Side-chain preferences of a nanobody against a SnoaL-like protein

A phenylalanine on a helix of the target, a SnoaL-like domain-containing protein from Pseudomonadota, was the landmark of this binding site. Around it lay aliphatic side chains, several prolines and a few polar residues. The binder was a nanobody (VHH), examined as a ranked series of variants. All structures and outcomes here were computed from predicted models of the interface, and none was measured.

Target sequence: MPDTETSTAAEPDYDRLLRANLDRVFNERDAGKRAAALDELFVDEPVMYEPNDVVRGRAAIADVAGKLLEQFGPTFRFSPAGVAVGHHGLGTLRWEAGPDGGPVAVTGTDVAEMVGGRIARLWVLLNPPST

Starting nanobody: QLQLVESGGGLVQAGGSLRLSCTASGSTLFAGWFRQGPGKEREFVAVILILWGVIYYVDSVKGRFTISRDNAKNTLYLQMNSLKSEDTAVYYCAAISSDETAKIYWGKGTRVTVSS

Modelled complex:
């Protein structure tokens, strides 16, 4: 990896990466496929920030994703709400989540710092209910 | 079908306290309390996103109401302290079932009346 701190590096495809994170990590119920996706999409030692927790490492993130899907039920999924945007290594993607074919249970925004085209830090921001 | 049963409503003087309970017949993804006052639209009161440990309150109840849940009993609570006349409403429990997917389930409501 180049030892650069400049913002002039080639921009990653924020929409592709952040959508892949939703679909291949947080919607993926197969633990092996989820682990493989984390190895591809995330740096070696990523950090995920949730409102009340800090999750360190690929394996821990995989476990959180698996527990969410298991506890939320068999049809629960996350869906992008628009296209991801970003620049200078910071990308954002709005999303909605709930049972497939059912009501939107929660909405939020993933905010990610990208290093070398991979997610290094991921903030999971949850919205308050609107109604 | 998920069933939600509220209890704990009643008549109380201003400054008093009540504890509402909502027992669910099965597991829930999302649970909260809503209320509808006389001549008003229904508004959320408190919501818990249990797996993230996130709780939201409407501003008018912050510091006075506390939502909590007993996972073993599938029961959601609303502790209401320092009650005011404007808290007078029918209080509804709402949830999305983790086992049945297509809709929000609502209880029948429990009436809270706060007198001066």
């Amino acid at each position: 990896m180049p030892d650069t701190e400049t913002s002039t590096a080639a921009e990653p495809d924020y929409d592709r990466l952040l959508r892949a994170n939703l679909d291949r990590v947080f919607n993926e119920r197969d633990a092996g496929k989820r682990a493989a996706a984390l190895d591809e999409l995330f740096v070696d030692e990523p950090v995920m920030y949730e409102p009340n927790d800090v999750v360190r490492g690929r394996a821990a993130i995989a476990d959180v994703a698996g527990k969410l899907l298991e506890q939320f039920g068999p049809t629960f999924r996350f869906s992008p709400a628009g296209v991801a945007v970003g620049h200078h290594g910071l990308g954002t993607l709005r999303w909605e989540a709930g049972p497939d074919g059912g009501p939107v249970a929660v909405t939020g925004t993933d905010v990610a710092e990208m290093v070398g085209g991979r997610i290094a830090r991921l903030w999971v921001l949850l919205n308050p209910p609107s109604t | 079908q998920l069933q939600l049963v509220e209890s704990g409503g009643g008549l109380v003087q201003a400054g008093g306290s009540l504890r509402l309970s909502c027992t669910a017949s099965g597991s829930t993804l999302f649970a909260g309390w809503f209320r509808q006052g006389p001549g008003k639209e229904r508004e959320f009161v408190a919501v818990i996103l249990i797996l993230w440990g996130v709780i939201y309150y409407v501003d008018s109840v912050k510091g006075r109401f506390t939502i909590s849940r007993d996972n073993a009993k599938n029961t959601l609570y609303l502790q209401m302290n320092s009650l005011k006349s404007e808290d007078t409403a029918v209080y509804y429990c709402a949830a999305i079932s983790s086992d049945e997917t297509a809709k929000i389930y609502w209880g029948k409501g429990t009436r809270v009346t706060v007198s001066s």

Numbering is sequential along each chain and does not follow an antibody scheme, and every mutation was in the binder. At the start, binder L29, L51 and W52 surrounded that phenylalanine, target F72. Binder F34, F44, V47 and Y56 lay along target L126 to T131, while binder I96 and I104 met the region around target P103.

The first mutant, L29I+V54A, was a poorer predicted binder than the start. Binder L29 had rested against target F72, F76 and P99, and binder V54 against target P51 and L126. Moving the branch point of one side chain and shortening the other may have loosened that fit, but the mutant could not be placed reliably on the target.

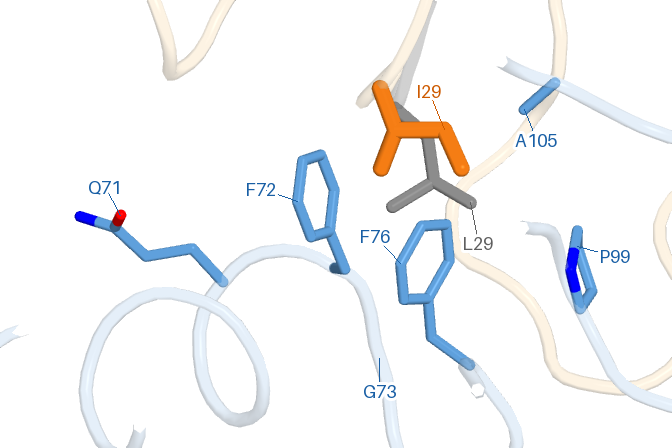
L29I is shown near target F72, F76 and P99, with the old side chain in gray, the new one in orange and target residues in blue. The close-ups each come from a single predicted structure, whose polar contacts are dashed; the description keeps to bonds found in a majority of the models.

W52F+I96W+S98M, also made from the start, was predicted to bind more weakly. Binder W52 had covered target L68, F72, V106 and L126, a hydrophobic patch that the smaller phenylalanine might fill less well. Extra bulk also arrived where binder I96 had met target P99, P103 and A105, and where binder S98 had grazed target Q71 to P74. The new contacts were uncertain, so the cause remained open.

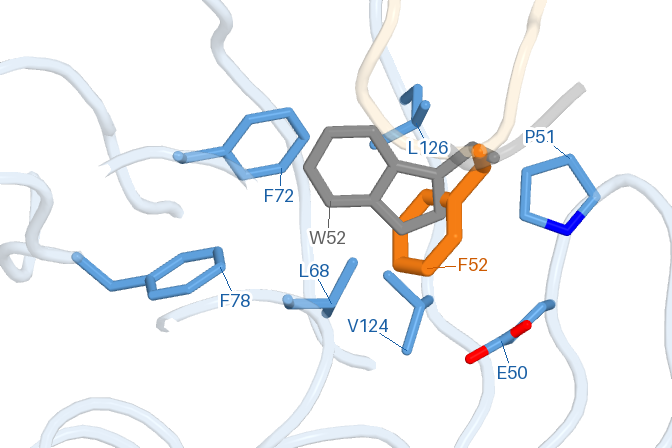
W52F is shown with target L68, F72, F78 and L126.

L29F+Y56F+S98T was a better predicted binder and became the running best. Binder F29 kept the leucine's partners and also reached target A105. Binder F56 gave up the tyrosine's hydrogen bond to the backbone of target L126 but lay along target L126 to P129, while binder T98 stayed as peripheral as the serine. Added nonpolar contact may have helped, though no mutation was tested alone.

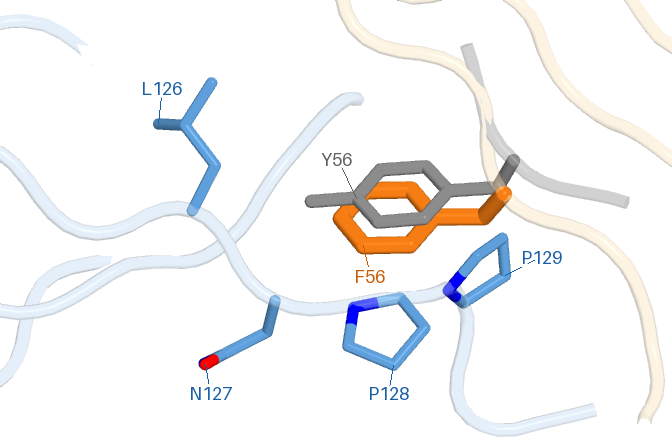
Y56F is shown beside target L126, N127, P128 and P129.

On that background, V47F+L51I+I96R was predicted to be very damaging. Binder V47 had touched target P129, binder L51 had leaned on target L68, Q71 and F72, and binder I96 had occupied the surface around target P99. No dependable model emerged. Crowding by the new ring, altered branching against the helix and a charge on a nonpolar patch were all plausible costs.

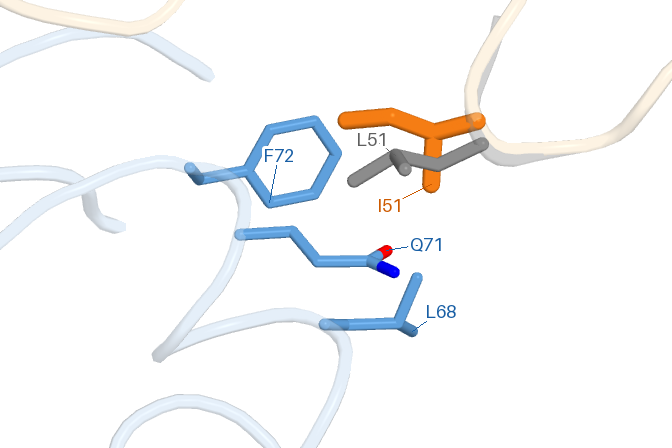
L51I is shown against target L68, Q71 and F72.

With I96S+T98R, predicted binding was far weaker than for the running best. Serine could hardly reproduce the isoleucine's contact with target P99, P103 and A105, and arginine put a long, charged chain where threonine had only skimmed target Q71 to P74. Either could have been responsible, and the mutant's position on the target was unresolved.

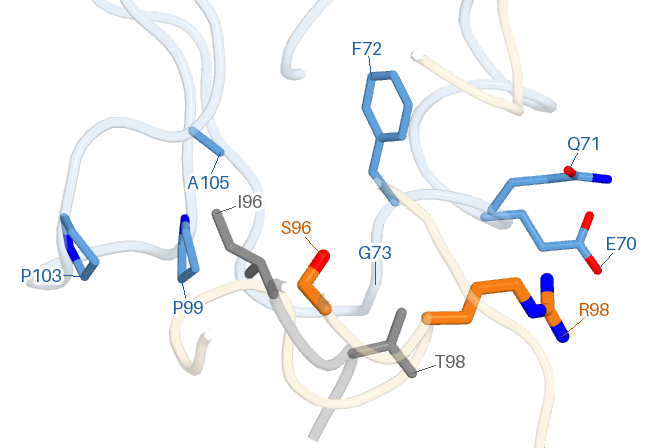
I96S and T98R are shown with target Q71, F72, P99, P103 and A105.

W52S+A102F was computed to be highly unfavorable. Binder W52 had made a backbone hydrogen bond to target N52 and spread its ring over target F72, V106 and L126, while binder A102 had touched target P99. Losing the indole seemed a likely cost, although without a trustworthy structure, crowding at binder position 102 could not be excluded.

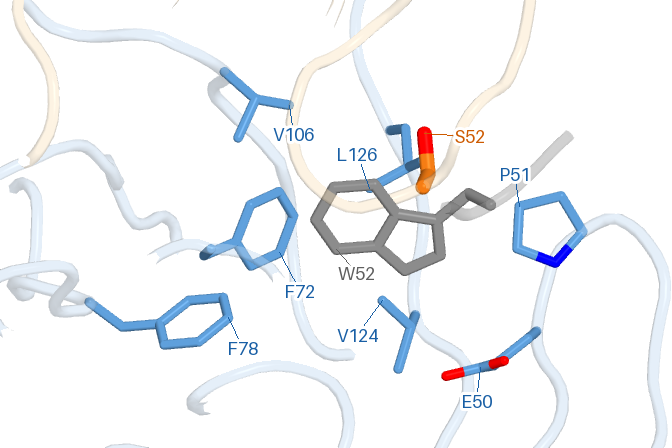
W52S is laid onto the earlier design's pose, near target F72, V106 and L126.

F30L+L49N+L51G was a much poorer predicted binder. Binder F30 had contacted target A105, binder L49 had brushed target V106 and L126, and binder L51 had covered target L68, Q71 and F72. Each mutation removed hydrophobic surface, and the combined loss may have been too great. The model was too uncertain to show what contact remained.

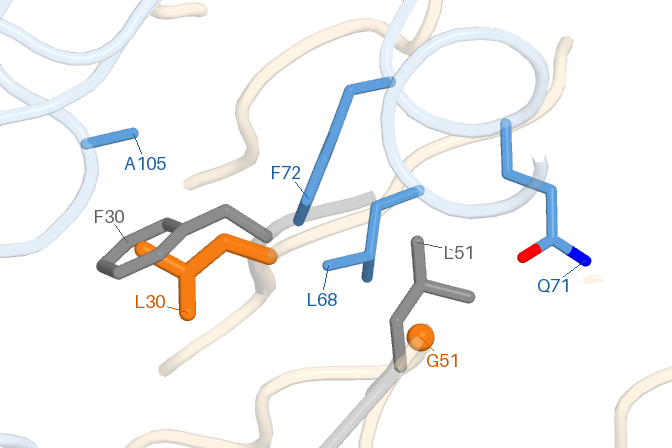
F30L and L51G are laid onto the earlier design's pose, with target L68, Q71, F72 and A105.

G53R+I96Y was predicted to bind more tightly and was carried forward. Binder G53 had offered only a backbone hydrogen bond to target N52. Arginine kept it, added a hydrogen bond to that residue's backbone and formed a salt bridge with target D53. Binder Y96 retained target P99 but not P103 or A105, and binder F29 exchanged target F76 and P99 for Q71. Charge pairing was an attractive explanation, but its contribution could not be separated from the tyrosine's.

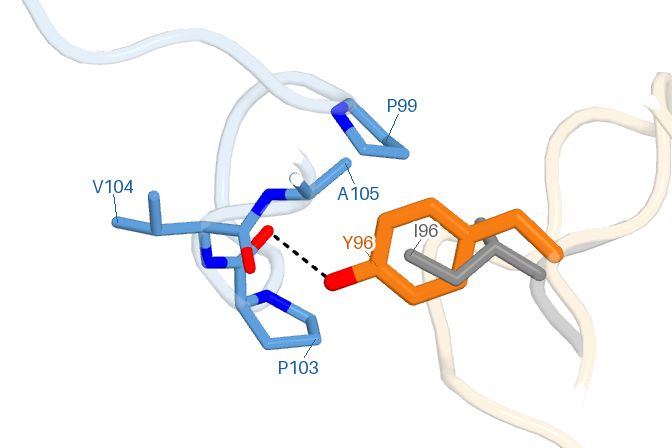
I96Y is shown near target P99, P103, V104 and A105.

W52T+R53G was predicted to bind far more weakly than this new running best. Glycine could not pair with target D53, and threonine was too small to span target L68, F72, V106 and L126 as tryptophan had. No reliable arrangement was found. Since earlier designs had managed with glycine at binder position 53, the missing tryptophan was the stronger suspect.

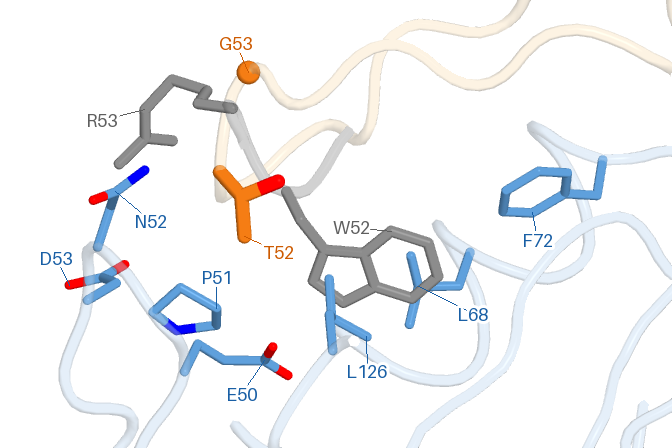
W52T and R53G are shown with target N52, D53, L68, F72 and L126.

For R53Y+F56S+A102Y, the computed effect was strongly unfavorable. It removed both the charge facing target D53 and the ring lying on target L126, N127 and P128, and it enlarged an alanine that had scarcely reached target P99. The mutant's contacts could not be established, and any of these changes might have contributed.

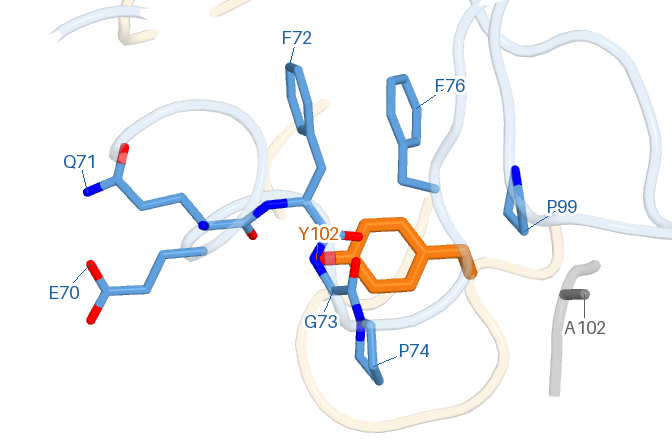
A102Y is laid onto the earlier design's pose, near target F72, P74, F76 and P99.

F29E+L51Q+F56I also left predicted binding much weaker. Binder F29 and L51 had both pressed on target Q71 and F72, where charged or polar replacements would probably be costly to bury. Isoleucine also replaced the flat ring along target L126 to P128. These remained chemical inferences, because the complex was not modelled with confidence.

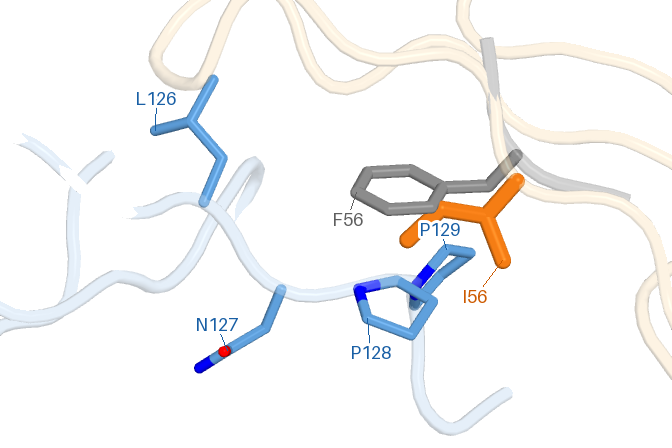
F56I is laid onto the earlier design's pose, beside target L126 to P129.

L51G+F56Y was predicted to be tolerated, ranking about level with the running best, which stayed in place. Glycine kept only faint contact with target L68, Q71 and F72, while tyrosine regained the hydrogen bond to the backbone of target L126 and reached target P129. Elsewhere, binder W52 picked up target F78 and W95, binder F29 traded target Q71 for F76, and binder L49 and I104 lost target L126 and P103, respectively. Gains may have offset losses. In this setting, at least, binder L51 was dispensable.

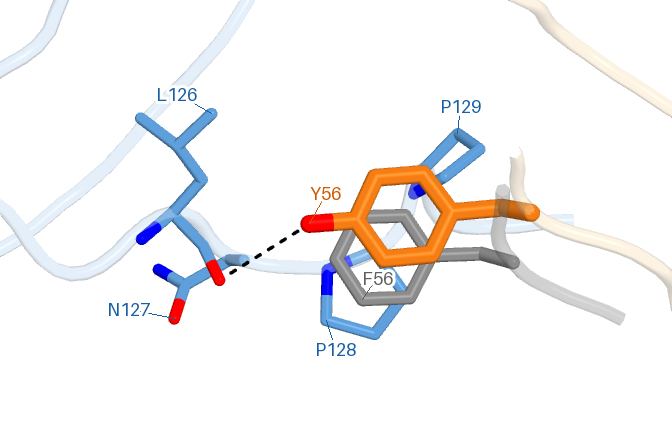
F56Y is shown alongside target L126, N127, P128 and P129.

F56I+I104M was a far poorer predicted binder. Binder F56 had lain along target L126 to P128 and binder I104 against target P103, and neither replacement could be located with any certainty. Every mutant without an aromatic ring at binder position 56 had fared badly, suggesting that this stretch suited a flat side chain, although each carried other mutations too.

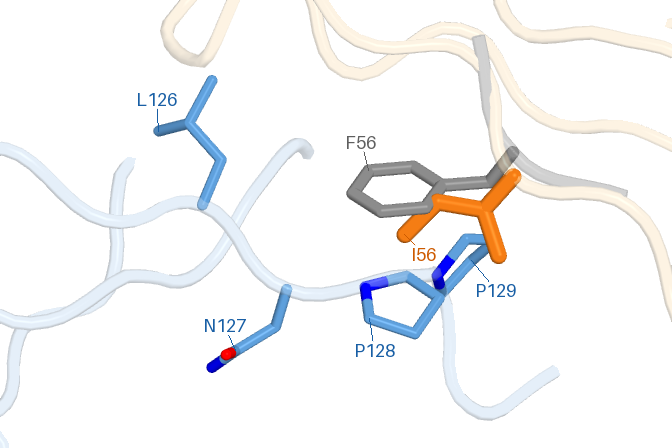
F56I is superimposed on the earlier design's pose, with target L126 to P129.

F29L+T98S, which restored the starting residues at both positions, was predicted to be advantageous and became the running best. Binder L29 kept target F72 but let go of Q71. Where threonine had only grazed target Q71 and G73, binder S98 hydrogen bonded to the backbone of target Q71 and settled against F72. Serine had not made that bond in the starting design, so the benefit may have depended on the surrounding changes, perhaps binder Y96.

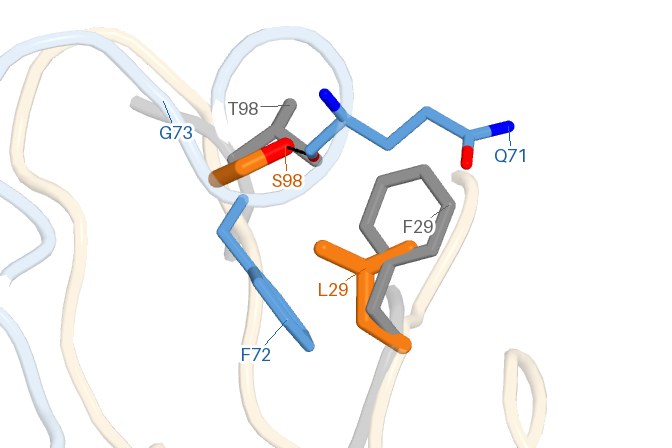
F29L and T98S are shown with target Q71, F72 and G73.

L51S+A102R was predicted to be severely damaging. Binder S51 hydrogen bonded to target Q71 and still touched F72, but lost the leucine's contact with L68. Binder R102 reached target P99, G101, G102 and the backbone of D100, where alanine had made little contact. Meanwhile, binder Y96 gained target P103 and A105 but lost a hydrogen bond to the backbone of target F72, and binder F34 and F44 lost target T131 and P128, respectively. With so much gained as well as lost, the contacts did not clearly explain the size of the drop.

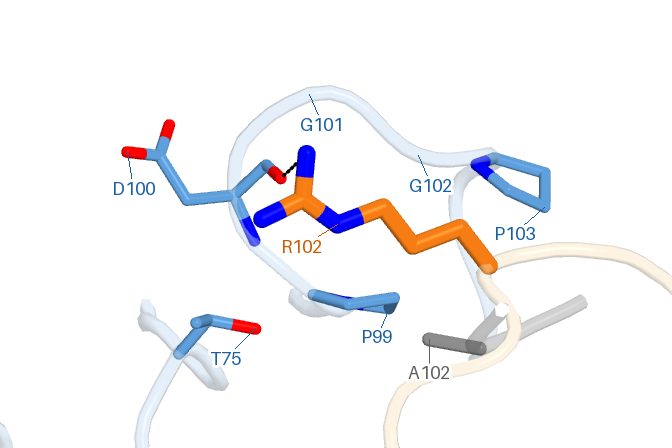
A102R is shown with the old binder laid onto the new pose, near target P99, D100, G101 and G102.

The best design overall was the one produced by F29L+T98S. It differed from the start by G53R+Y56F+I96Y and was a far better predicted binder, with a confidently modelled interface.

Final nanobody: QLQLVESGGGLVQAGGSLRLSCTASGSTLFAGWFRQGPGKEREFVAVILILWRVIFYVDSVKGRFTISRDNAKNTLYLQMNSLKSEDTAVYYCAAYSSDETAKIYWGKGTRVTVSS

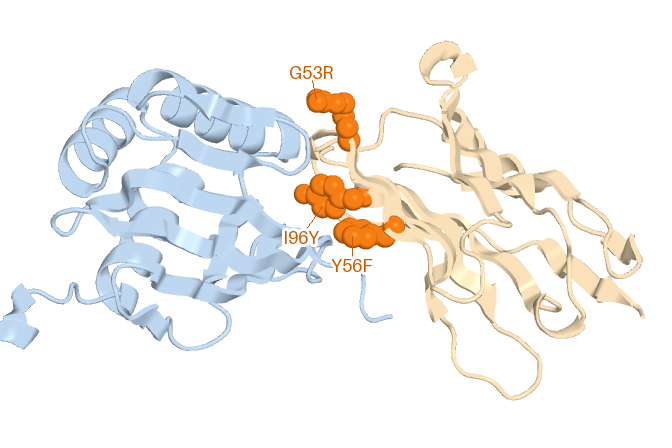
The whole final complex is shown with the target in pale blue, the binder in pale orange and the side chains that differ from the start as orange spheres.

Taken together, the predictions favored a hydrophobic collar around target F72, formed by binder L29, F30, L51, W52 and Y96, with the tryptophan extending to target L68, V106 and L126. They also favored an aromatic residue, phenylalanine or tyrosine, at binder position 56 along target L126 to P128. In the best model, polar groups had specific partners: binder R53 met target N52 and D53, while binder Y96 and the small S98 hydrogen bonded to the backbone of target F72 and Q71.

The predictions disfavored mutants that shrank binder W52, removed the ring at binder position 56, put a charge at binder position 29, 96 or 98, or enlarged binder A102. Binder position 51 was less clear-cut, since glycine was tolerated there alongside F56Y. Because the mutations always came in groups, these preferences were best supported as a combination: broad nonpolar coverage of the helix and nearby strands, bordered by well-matched hydrogen bonds and a salt bridge.